# A minibinder on the surface of an acyl-CoA thioesterase

The surface this binder covered in the models was a stretch of β-sheet with its neighboring loops and a short piece of helix. It offered exposed backbone along a strand edge, a patch of hydrophobic side chains, and charged residues around the rim. It belonged to an acyl-CoA thioesterase from Neisseriales, or possibly one domain of that enzyme.

The target sequence: MPAFLKPVEIRWSDIDANRHMRHSAYADLCTHARVEWLQATGFGADYFARHGFGPVLFKESTEYLREARLGDRLTVDVELLGASADAARWRFRQTMRRDDGVAVAVHEVAGAWLDLAARKLIAPPDAMQAAMATLPKCADFAELPAPRDKAAADA

The starting design, a minibinder of 84 residues: MEFTEEQRADLAIVIIGMMVDEGLIEIDEDTDGEEEFPVDASFTFGDETVEIDREVTAAEAVEARKKAKSAKGWNLPPSFLRFF

Backbone model:
Amino acid sequence: MPAFLKPVEIRWSDIDANRHMRHSAYADLCTHARVEWLQATGFGADYFARHGFGPVLFKESTEYLREARLGDRLTVDVELLGASADAARWRFRQTMRRDDGVAVAVHEVAGAWLDLAARKLIAPPDAMQAAMATLPKCADFAELPAPRDKAAADA
Amino acid sequence: MEFTEEQRADLAIVIIGMMVDEGLIEIDEDTDGEEEFPVDASFTFGDETVEIDREVTAAEAVEARKKAKSAKGWNLPPSFLRFF
């Protein structure tokens, strides 16, 4: 039962020459859903500009389960897959589903909050940490390991 | 607001360094400095996005990590400090 569901309608610009949804369109739609979730919880572009930080994505991947076609009605959710203890780093999983409940794609992103002036990762303000805590957690949610305490770096 | 080429380059260095610290670019004592790692990362601020979508050598990644750690952020003299 996801806390945030974004309805998505596939458009002509999302379709390749074979009348199938372009692979890049899945990632774009998932990004839009994350942005809309942030906006809905009070964290739009103005918020990031005033506080001088923003998201950095290090990795994203998509597993394609079913084809999507022009006119399909989909939803995209946002679930928390991981978070570091200091809240600076995060992972999301987003499932794109048809209105019959069938998953079409699963998208995962790994990222962090980067302070622009300090040029380092930060814990976001408390209000954003609270909003992140409202996301449903994936069944396989895990706390992300601390980067500074990696044993190989100390050996 | 629009990032300058220098700002984009500096942010790319920071991002690559963070990827090494996070273990997304795995480098150990046996890694050849010329070994390449695919990097597909992005940072968004306002209407601007800085993207890295290229191969990065182990030597480049180690250097980026050093620069990111030694900078300690904002107190270093960036090229845009008011000296003009």
């Amino acid at each position: 039962m996801p806390a945030f569901l974004k309805p998505v309608e596939i458009r002509w610009s999302d379709i390749d020459a074979n009348r199938h949804m372009r692979h890049s369109a899945y990632a774009d739609l998932c990004t839009h859903a994350r942005v809309e979730w942030l906006q809905a919880t009070g964290f739009g572009a103005d918020y990031f500009a005033r506080h001088g930080f923003g998201p950095v994505l290090f990795k994203e991947s998509t597993e394609y389960l079913r084809e999507a076609r022009l006119g399909d009605r989909l939803t995209v959710d946002v679930e928390l897959l991981g978070a570091s203890a200091d809240a600076a780093r995060w992972r999301f999983r987003q499932t794109m589903r048809r209105d019959d409940g069938v998953a079409v794609a699963v998208h995962e992103v790994a990222g962090a909050w980067l302070d622009l002036a300090a040029r380092k990762l930060i814990a976001p303000p408390d209000a954003m940490q609270a909003a992140m805590a409202t996301l449903p957690k994936c069944a396989d949610f895990a706390e992300l390991p601390a980067p500074r305490d990696k044993a190989a770096a100390d050996a | 607001m629009e990032f300058t080429e220098e700002q984009r380059a500096d942010l790319a260095i920071v991002i690559i360094g963070m990827m090494v610290d996070e273990g997304l670019i795995e480098i150990d004592e046996d890694t050849d400095g010329e070994e390449e790692f695919p990097v597909d990362a992005s940072f968004t601020f306002g209407d601007e996005t800085v993207e890295i979508d290229r191969e990065v050598t182990a030597a480049e990644a180690v250097e980026a990590r050093k620069k990111a750690k030694s900078a300690k952020g904002w107190n270093l003299p960036p090229s845009f400090l008011r000296f003009f």

Every structure and outcome here came from computational prediction, and nothing was measured at the bench.

The binder began with two main elements against the target. Its first helix lay over the target's Phe58 and reached Arg89 and Arg119. Its first strand paired with the target's backbone at Pro55 and Leu57. In each trial, a script made mutations in the best binder so far, which I'll call the working design, and the variant was compared with it.

## The first helix and the paired strand

Trial 1 put isoleucine in place of Val14, and the variant's predicted affinity came out behind that of the working design. In the first helix, valine had rested against the target's Arg119. Isoleucine kept that contact and reached Leu114 as well, but the binder's Asp10 lost its salt bridge to Arg119, and its Asp40 came close to the target's similarly charged Glu60. The electrostatic cost may have outweighed the extra packing.

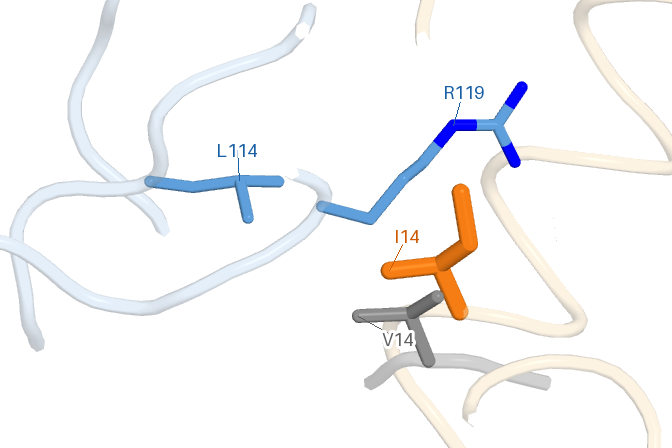
Isoleucine in place of Val14 near the target's Leu114 and Arg119, with the old side chain in gray, the new one in orange and target residues in blue. These views use one predicted model apiece and draw its polar contacts as dashes; the discussion ignores those that don't recur across predictions.

Trial 2 combined tyrosine in place of Phe43 with lysine in place of Phe45, and predicted affinity slipped. Both positions sat on the binder's strand. Phe43 had nestled among the target's Gly54, Pro55, Val56, Leu114 and Leu116, and tyrosine lost touch with Gly54 and Leu116. Phe45 had covered the target's Phe48, Ala49, Gly52, Phe53 and Leu116, whereas lysine found no lasting partner. The binder shifted, and its Thr44 lost the backbone hydrogen bond to the target's Pro55. Both mutations brought polarity to a greasy surface, so either could have been responsible.

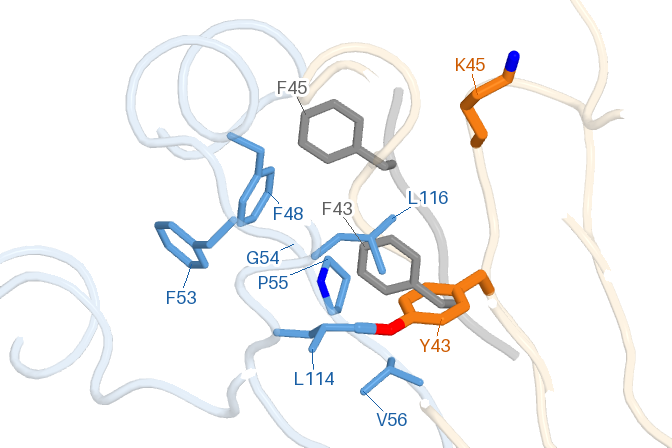
Tyrosine in place of Phe43 and lysine in place of Phe45, with target residues including Phe48, Phe53, Pro55 and Leu116.

Trial 3 tried glutamine in place of Glu22 and methionine in place of Phe43, and I'd sum up the prediction as much worse. Glu22, in the binder's helix, had formed a salt bridge with the target's Arg89. Glutamine removed the charge, while methionine traded a flat, rigid ring for a flexible chain. The variant could not be placed on the target with any confidence, and I couldn't divide the blame between the mutations.

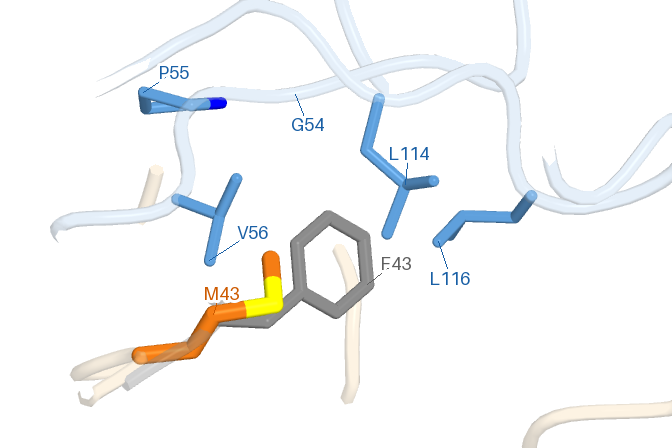
Methionine in place of Phe43, with the target's Gly54, Pro55, Val56, Leu114 and Leu116.

Trial 4 placed aspartate in place of Phe43 on its own, and from what the model said, it likely diminished binding severely. No reliable bound arrangement emerged. The phenyl ring had filled a nonpolar hollow by the target's Val56, Leu114 and Leu116. A short, charged side chain would leave that space unfilled and be costly to bury, which plausibly explained the result.

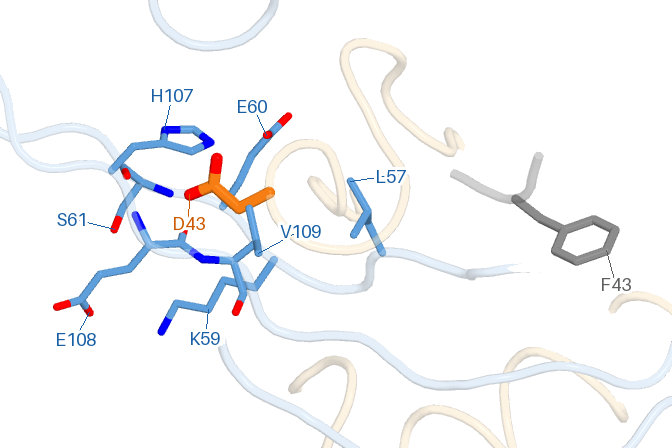
Aspartate in place of Phe43, with the variant laid onto the earlier design's pose and target residues including Leu57, Lys59 and Glu60.

Trial 5 modeled lysine in place of Glu22, and it appeared to impair binding greatly. Again the model settled on no convincing complex. Where glutamate had paired with the target's Arg89, lysine would set one positive charge against another. Because this mutation came alone, it was good evidence that the position mattered, probably through its charge.

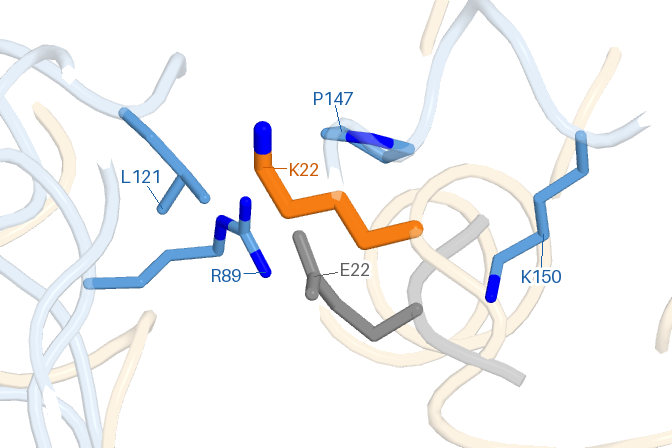
Lysine in place of Glu22, with the variant laid onto the earlier design's pose near the target's Arg89, Leu121, Pro147 and Lys150.

Trial 6 paired lysine in place of Asp21 with aspartate in place of Phe45, and this variant trailed the working design in predicted affinity. The binder's position 21, in the helix, only grazed the target near Pro147 with either residue. At position 45, the ring's broad contact shrank to a brush with the target's Ala45 and Phe48. The binder moved and picked up packing on the target's Leu114 and Leu116, but lost the salt bridge from its Asp10. I suspected the missing ring, although this trial could not isolate it.

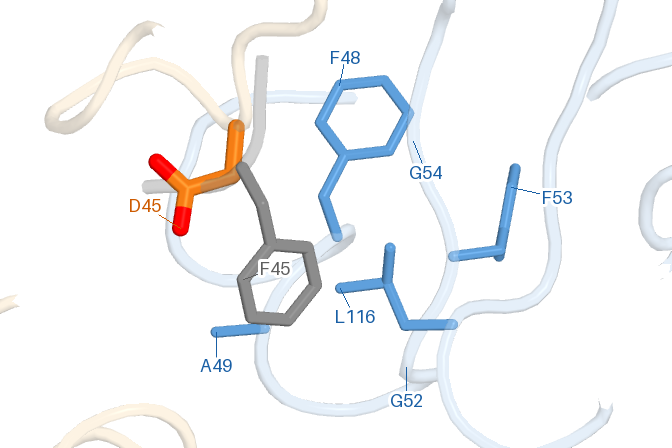
Aspartate in place of Phe45, with target residues including Phe48, Ala49, Phe53 and Leu116.

With phenylalanine in place of Ser42, in trial 7, predicted affinity fell. Serine had joined the binder's strand to the target through a backbone hydrogen bond with Leu57. Phenylalanine bonded instead to the backbone of Pro55 and leaned on that residue, and the binder changed position. Its Met18 came off the target's Phe58, and its Phe45 came off Gly52. The bulky ring seemed to have disturbed the alignment of the strands, so the starting sequence remained the working design.

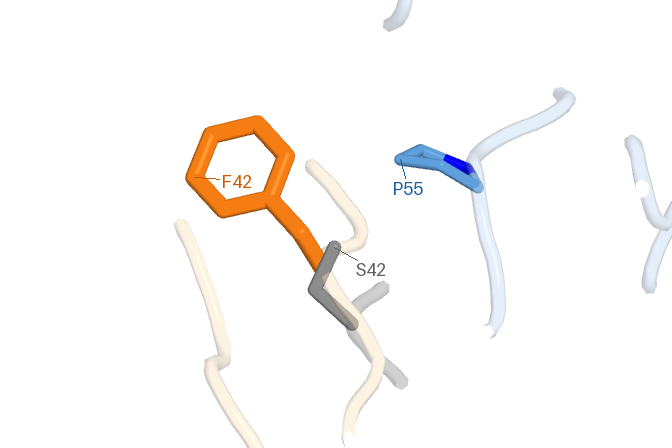
Phenylalanine in place of Ser42 beside the target's Pro55, with the old binder laid onto the new pose.

## Around the target's Phe58

Trial 8 introduced glutamine in place of Met18, and the prediction, in a word, was better. From the binder's helix, methionine had touched the target's Phe58, Leu114 and Leu121. Glutamine kept Phe58 and Leu121 but let go of Leu114, while the binder's Phe80 gained a contact with the target's Leu116. The contacts did not clearly explain the gain, though the site may have suited a long side chain with a polar tip. Gln18 went into the working design.

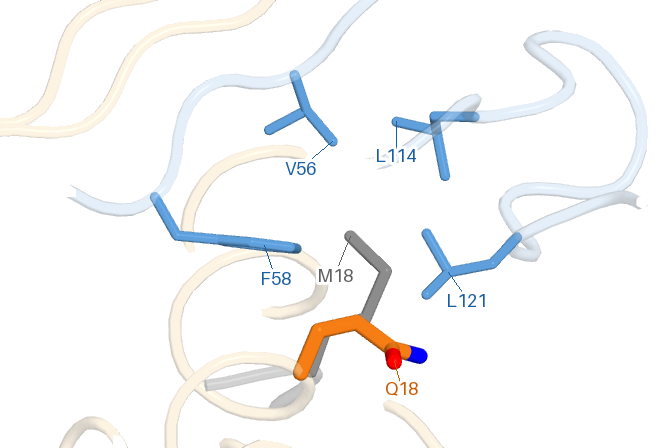
Glutamine in place of Met18, with the target's Val56, Phe58, Leu114 and Leu121.

Trial 9 used phenylalanine in place of Leu24, which by the model's account likely enhanced binding. This residue lay in the loop following the binder's helix, where leucine had reached only the target's Phe58. The larger ring held that contact and extended to Lys59 and Ala110. It presumably covered more nonpolar surface, including the hydrocarbon part of the lysine. Phe24 was carried forward alongside Gln18.

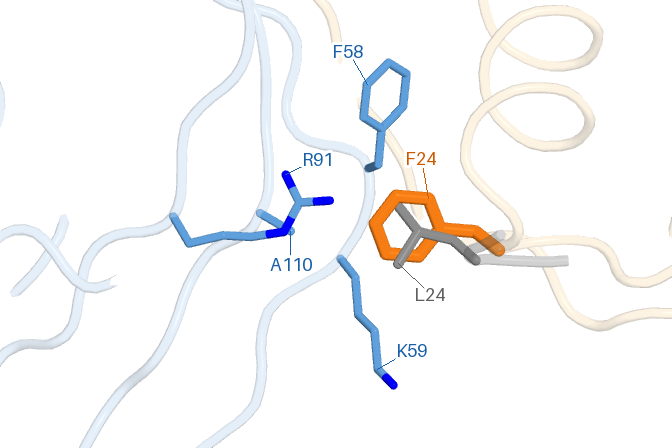
Phenylalanine in place of Leu24, with the target's Phe58, Lys59, Arg91 and Ala110.

In trial 10, phenylalanine in place of Ala41 appeared to weaken modeled binding sharply. The small alanine on the binder's strand had by now been sitting snugly against the target's Phe58, yet the ring merely skimmed Leu57 and Phe58. The binder's Ile15 gained a contact with the target's Leu114, but its Asp10 lost the salt bridge to Arg119 and its Leu76 left Ala117. I inferred that there was too little room for a ring here.

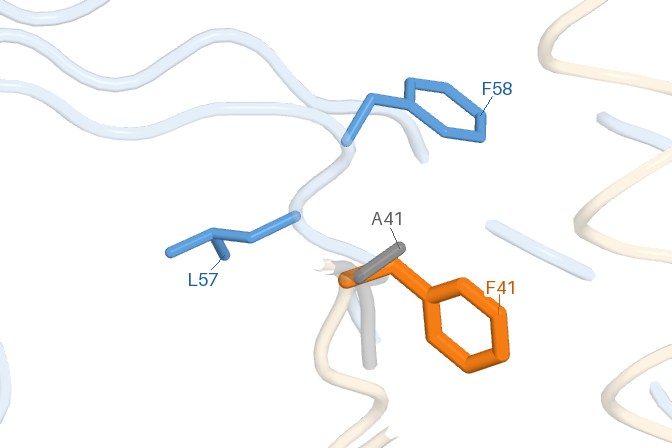
Phenylalanine in place of Ala41, with the target's Leu57 and Phe58.

## The hydrophobic patch beside the target's Leu116

Trial 11 put serine in place of Phe45, and its predicted affinity came out far behind the working design's. Serine made only glancing contact with the target's Phe48, Ala49, Phe53 and Leu116, all of which the ring had pressed against. The binder's Phe3 and Leu76 also lost their hold on the target's Leu116 and Ala117, respectively. This mutation isolated position 45, and suggested that its ring both covered the patch and steadied neighboring contacts.

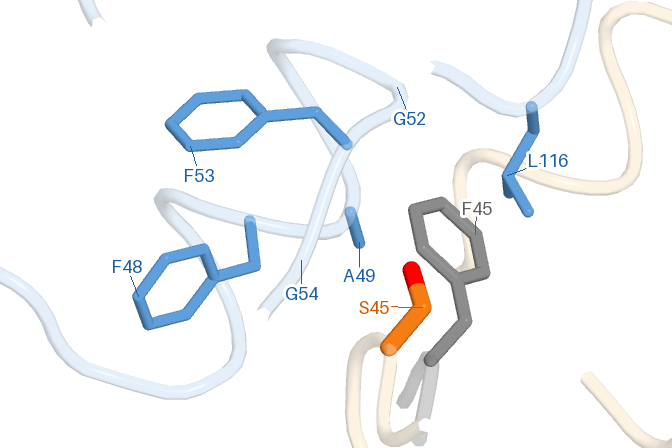
Serine in place of Phe45, with target residues including Phe48, Ala49, Phe53 and Leu116.

Trial 12 brought tryptophan in place of Phe45 together with isoleucine in place of Arg65, and predicted affinity dropped steeply. No trustworthy complex was found. Arg65, in the binder's second helix, had made no consistent contact with the target at that stage. Tryptophan may have been too large for the space phenylalanine occupied, but losing the arginine could also have affected the binder's own structure.

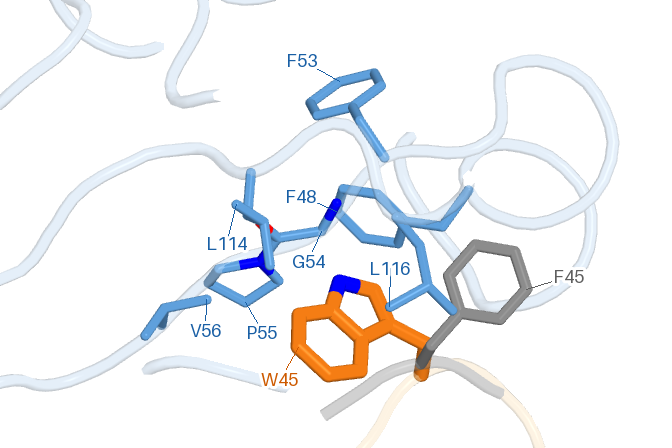
Tryptophan in place of Phe45, with target residues including Phe48, Phe53, Pro55 and Leu116.

Trial 13 tested glutamate in place of Phe43 with glutamine in place of Lys72, and my verdict on the prediction was far worse. The model could not position this variant confidently. Lys72, in a binder loop, had only brushed the target's Arg119, whereas Phe43 had been deep in the hydrophobic patch. The earlier aspartate result pointed toward the acid at position 43, though a contribution from glutamine remained possible.

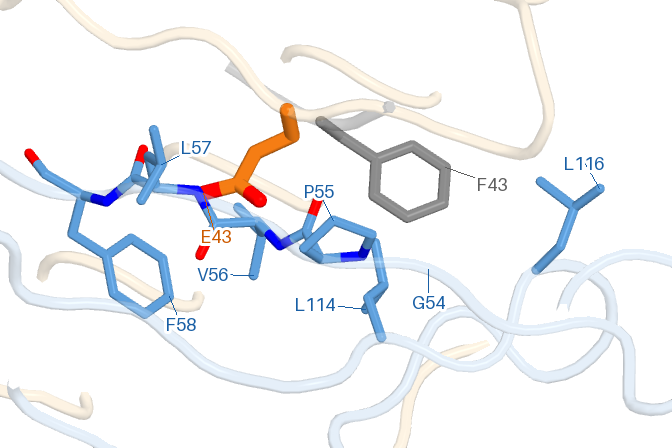
Glutamate in place of Phe43, with the variant laid onto the earlier design's pose and target residues including Pro55, Val56, Leu114 and Leu116.

## From the strand edge to the target's Leu121

Trial 14 combined tyrosine in place of Gln18 with glutamate in place of Ser70, and the model indicated that the pair likely strengthened binding. Tyrosine retained glutamine's contacts with the target's Phe58 and Leu121, added Lys120, and formed a hydrogen bond to the backbone of Leu121. Its ring and hydroxyl seemed well matched to a site offering both nonpolar surface and exposed backbone. Position 70, in the binder's second helix, had no stable target contact before or after. Tyrosine was therefore the likelier cause, but it was never tested alone. Both mutations joined Phe24 in the working design.

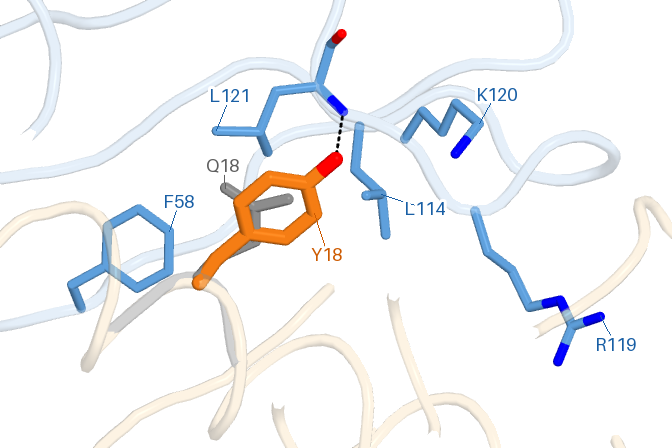
Tyrosine in place of Gln18, with target residues including Phe58, Lys120 and Leu121.

Trial 15 modeled methionine in place of Phe24, and it appeared to leave binding about the same. Methionine still touched the target's Phe58 and Lys59, though not Ala110. The binder's Glu22 gained packing on the target's Phe58 and a salt bridge to Arg91, while its Phe45 lost contact with Phe48. These changes may have roughly canceled, and the working design kept Phe24.

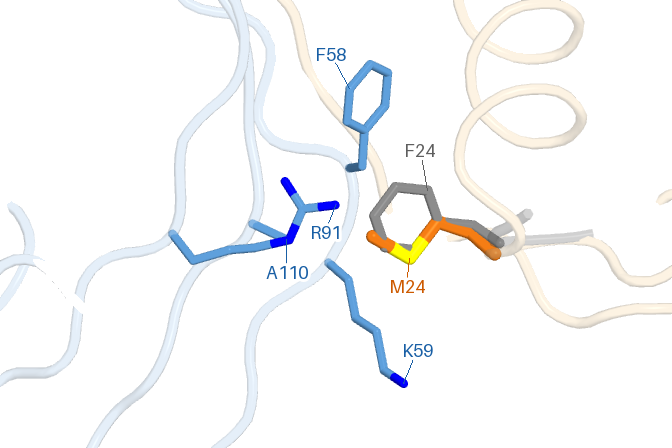
Methionine in place of Phe24, with the target's Phe58, Lys59, Arg91 and Ala110.

With isoleucine in place of Thr44, in trial 16, predicted affinity came out about even with the working design. Both residues made the same backbone hydrogen bond to the target's Pro55. That bond required no particular side chain, and both residues were of the β-branched kind that suits a strand, which probably explained the tolerance. Thr44 stayed.

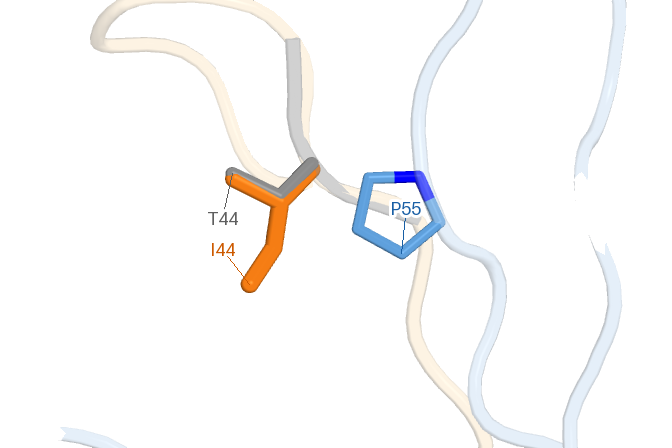
Isoleucine in place of Thr44, beside the target's Pro55.

Trial 17 set valine in place of Leu11 and glycine in place of Tyr18, and predicted affinity plunged. In the binder's helix, leucine had rested on the target's Leu116 and Arg119, while the shorter valine scarcely reached Leu114 and Leu116. Glycine gave up tyrosine's packing and hydrogen bond, leaving a faint touch on the target's Phe58. New contacts from the binder's Asp10 and Glu22 to the target's Arg119 and Arg91 did not compensate. Both mutations removed side-chain bulk, and glycine may also have loosened the helix, so their effects could not be separated.

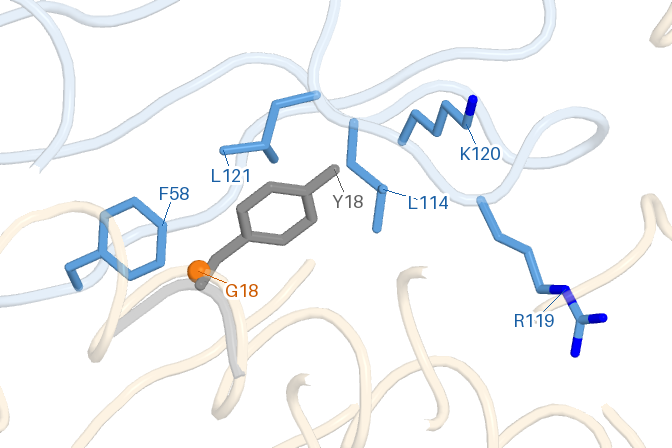
Glycine in place of Tyr18, with target residues including Phe58, Lys120 and Leu121.

## The interface as a whole

The best design overall was the one from trial 14. Relative to the start, it had tyrosine in place of Met18, phenylalanine in place of Leu24 and glutamate in place of Ser70. Its predicted binding was far better than the starting design's, and its interface was modeled with confidence.

The final sequence: MEFTEEQRADLAIVIIGYMVDEGFIEIDEDTDGEEEFPVDASFTFGDETVEIDREVTAAEAVEARKKAKEAKGWNLPPSFLRFF

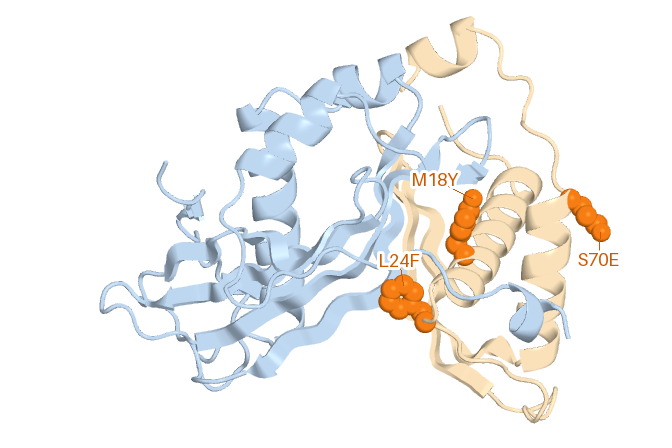
The whole final complex, with the target in pale blue, the binder in pale orange and the side chains that differ from the start as orange spheres.

So what did this target want from a binder? The predictions favored a strand paired through the backbone at binder positions 42 and 44, with phenylalanines at 43 and 45 covering the hydrophobic patch around the target's Leu116. Every variant that replaced either ring fared worse, although most carried a second mutation. Small residues were preferred at binder positions 41 and 42, while 44 accepted threonine or isoleucine.

Around the target's Phe58, the predictions favored a long side chain with a polar tip at binder position 18, with tyrosine in the best design, and phenylalanine or methionine at 24. At the rim, they favored keeping the binder's Glu22 opposite the target's Arg89. The salt bridge from the binder's Asp10 to the target's Arg119 also looked worth preserving, since several variants predicted to be weaker had lost it.

The models argued against an acid at binder position 43, a small polar residue at 45, a positive charge at 22, and added bulk at 14, 41 or 42. Larger side chains were favored only where they could reach more of the target without displacing the contacts already there.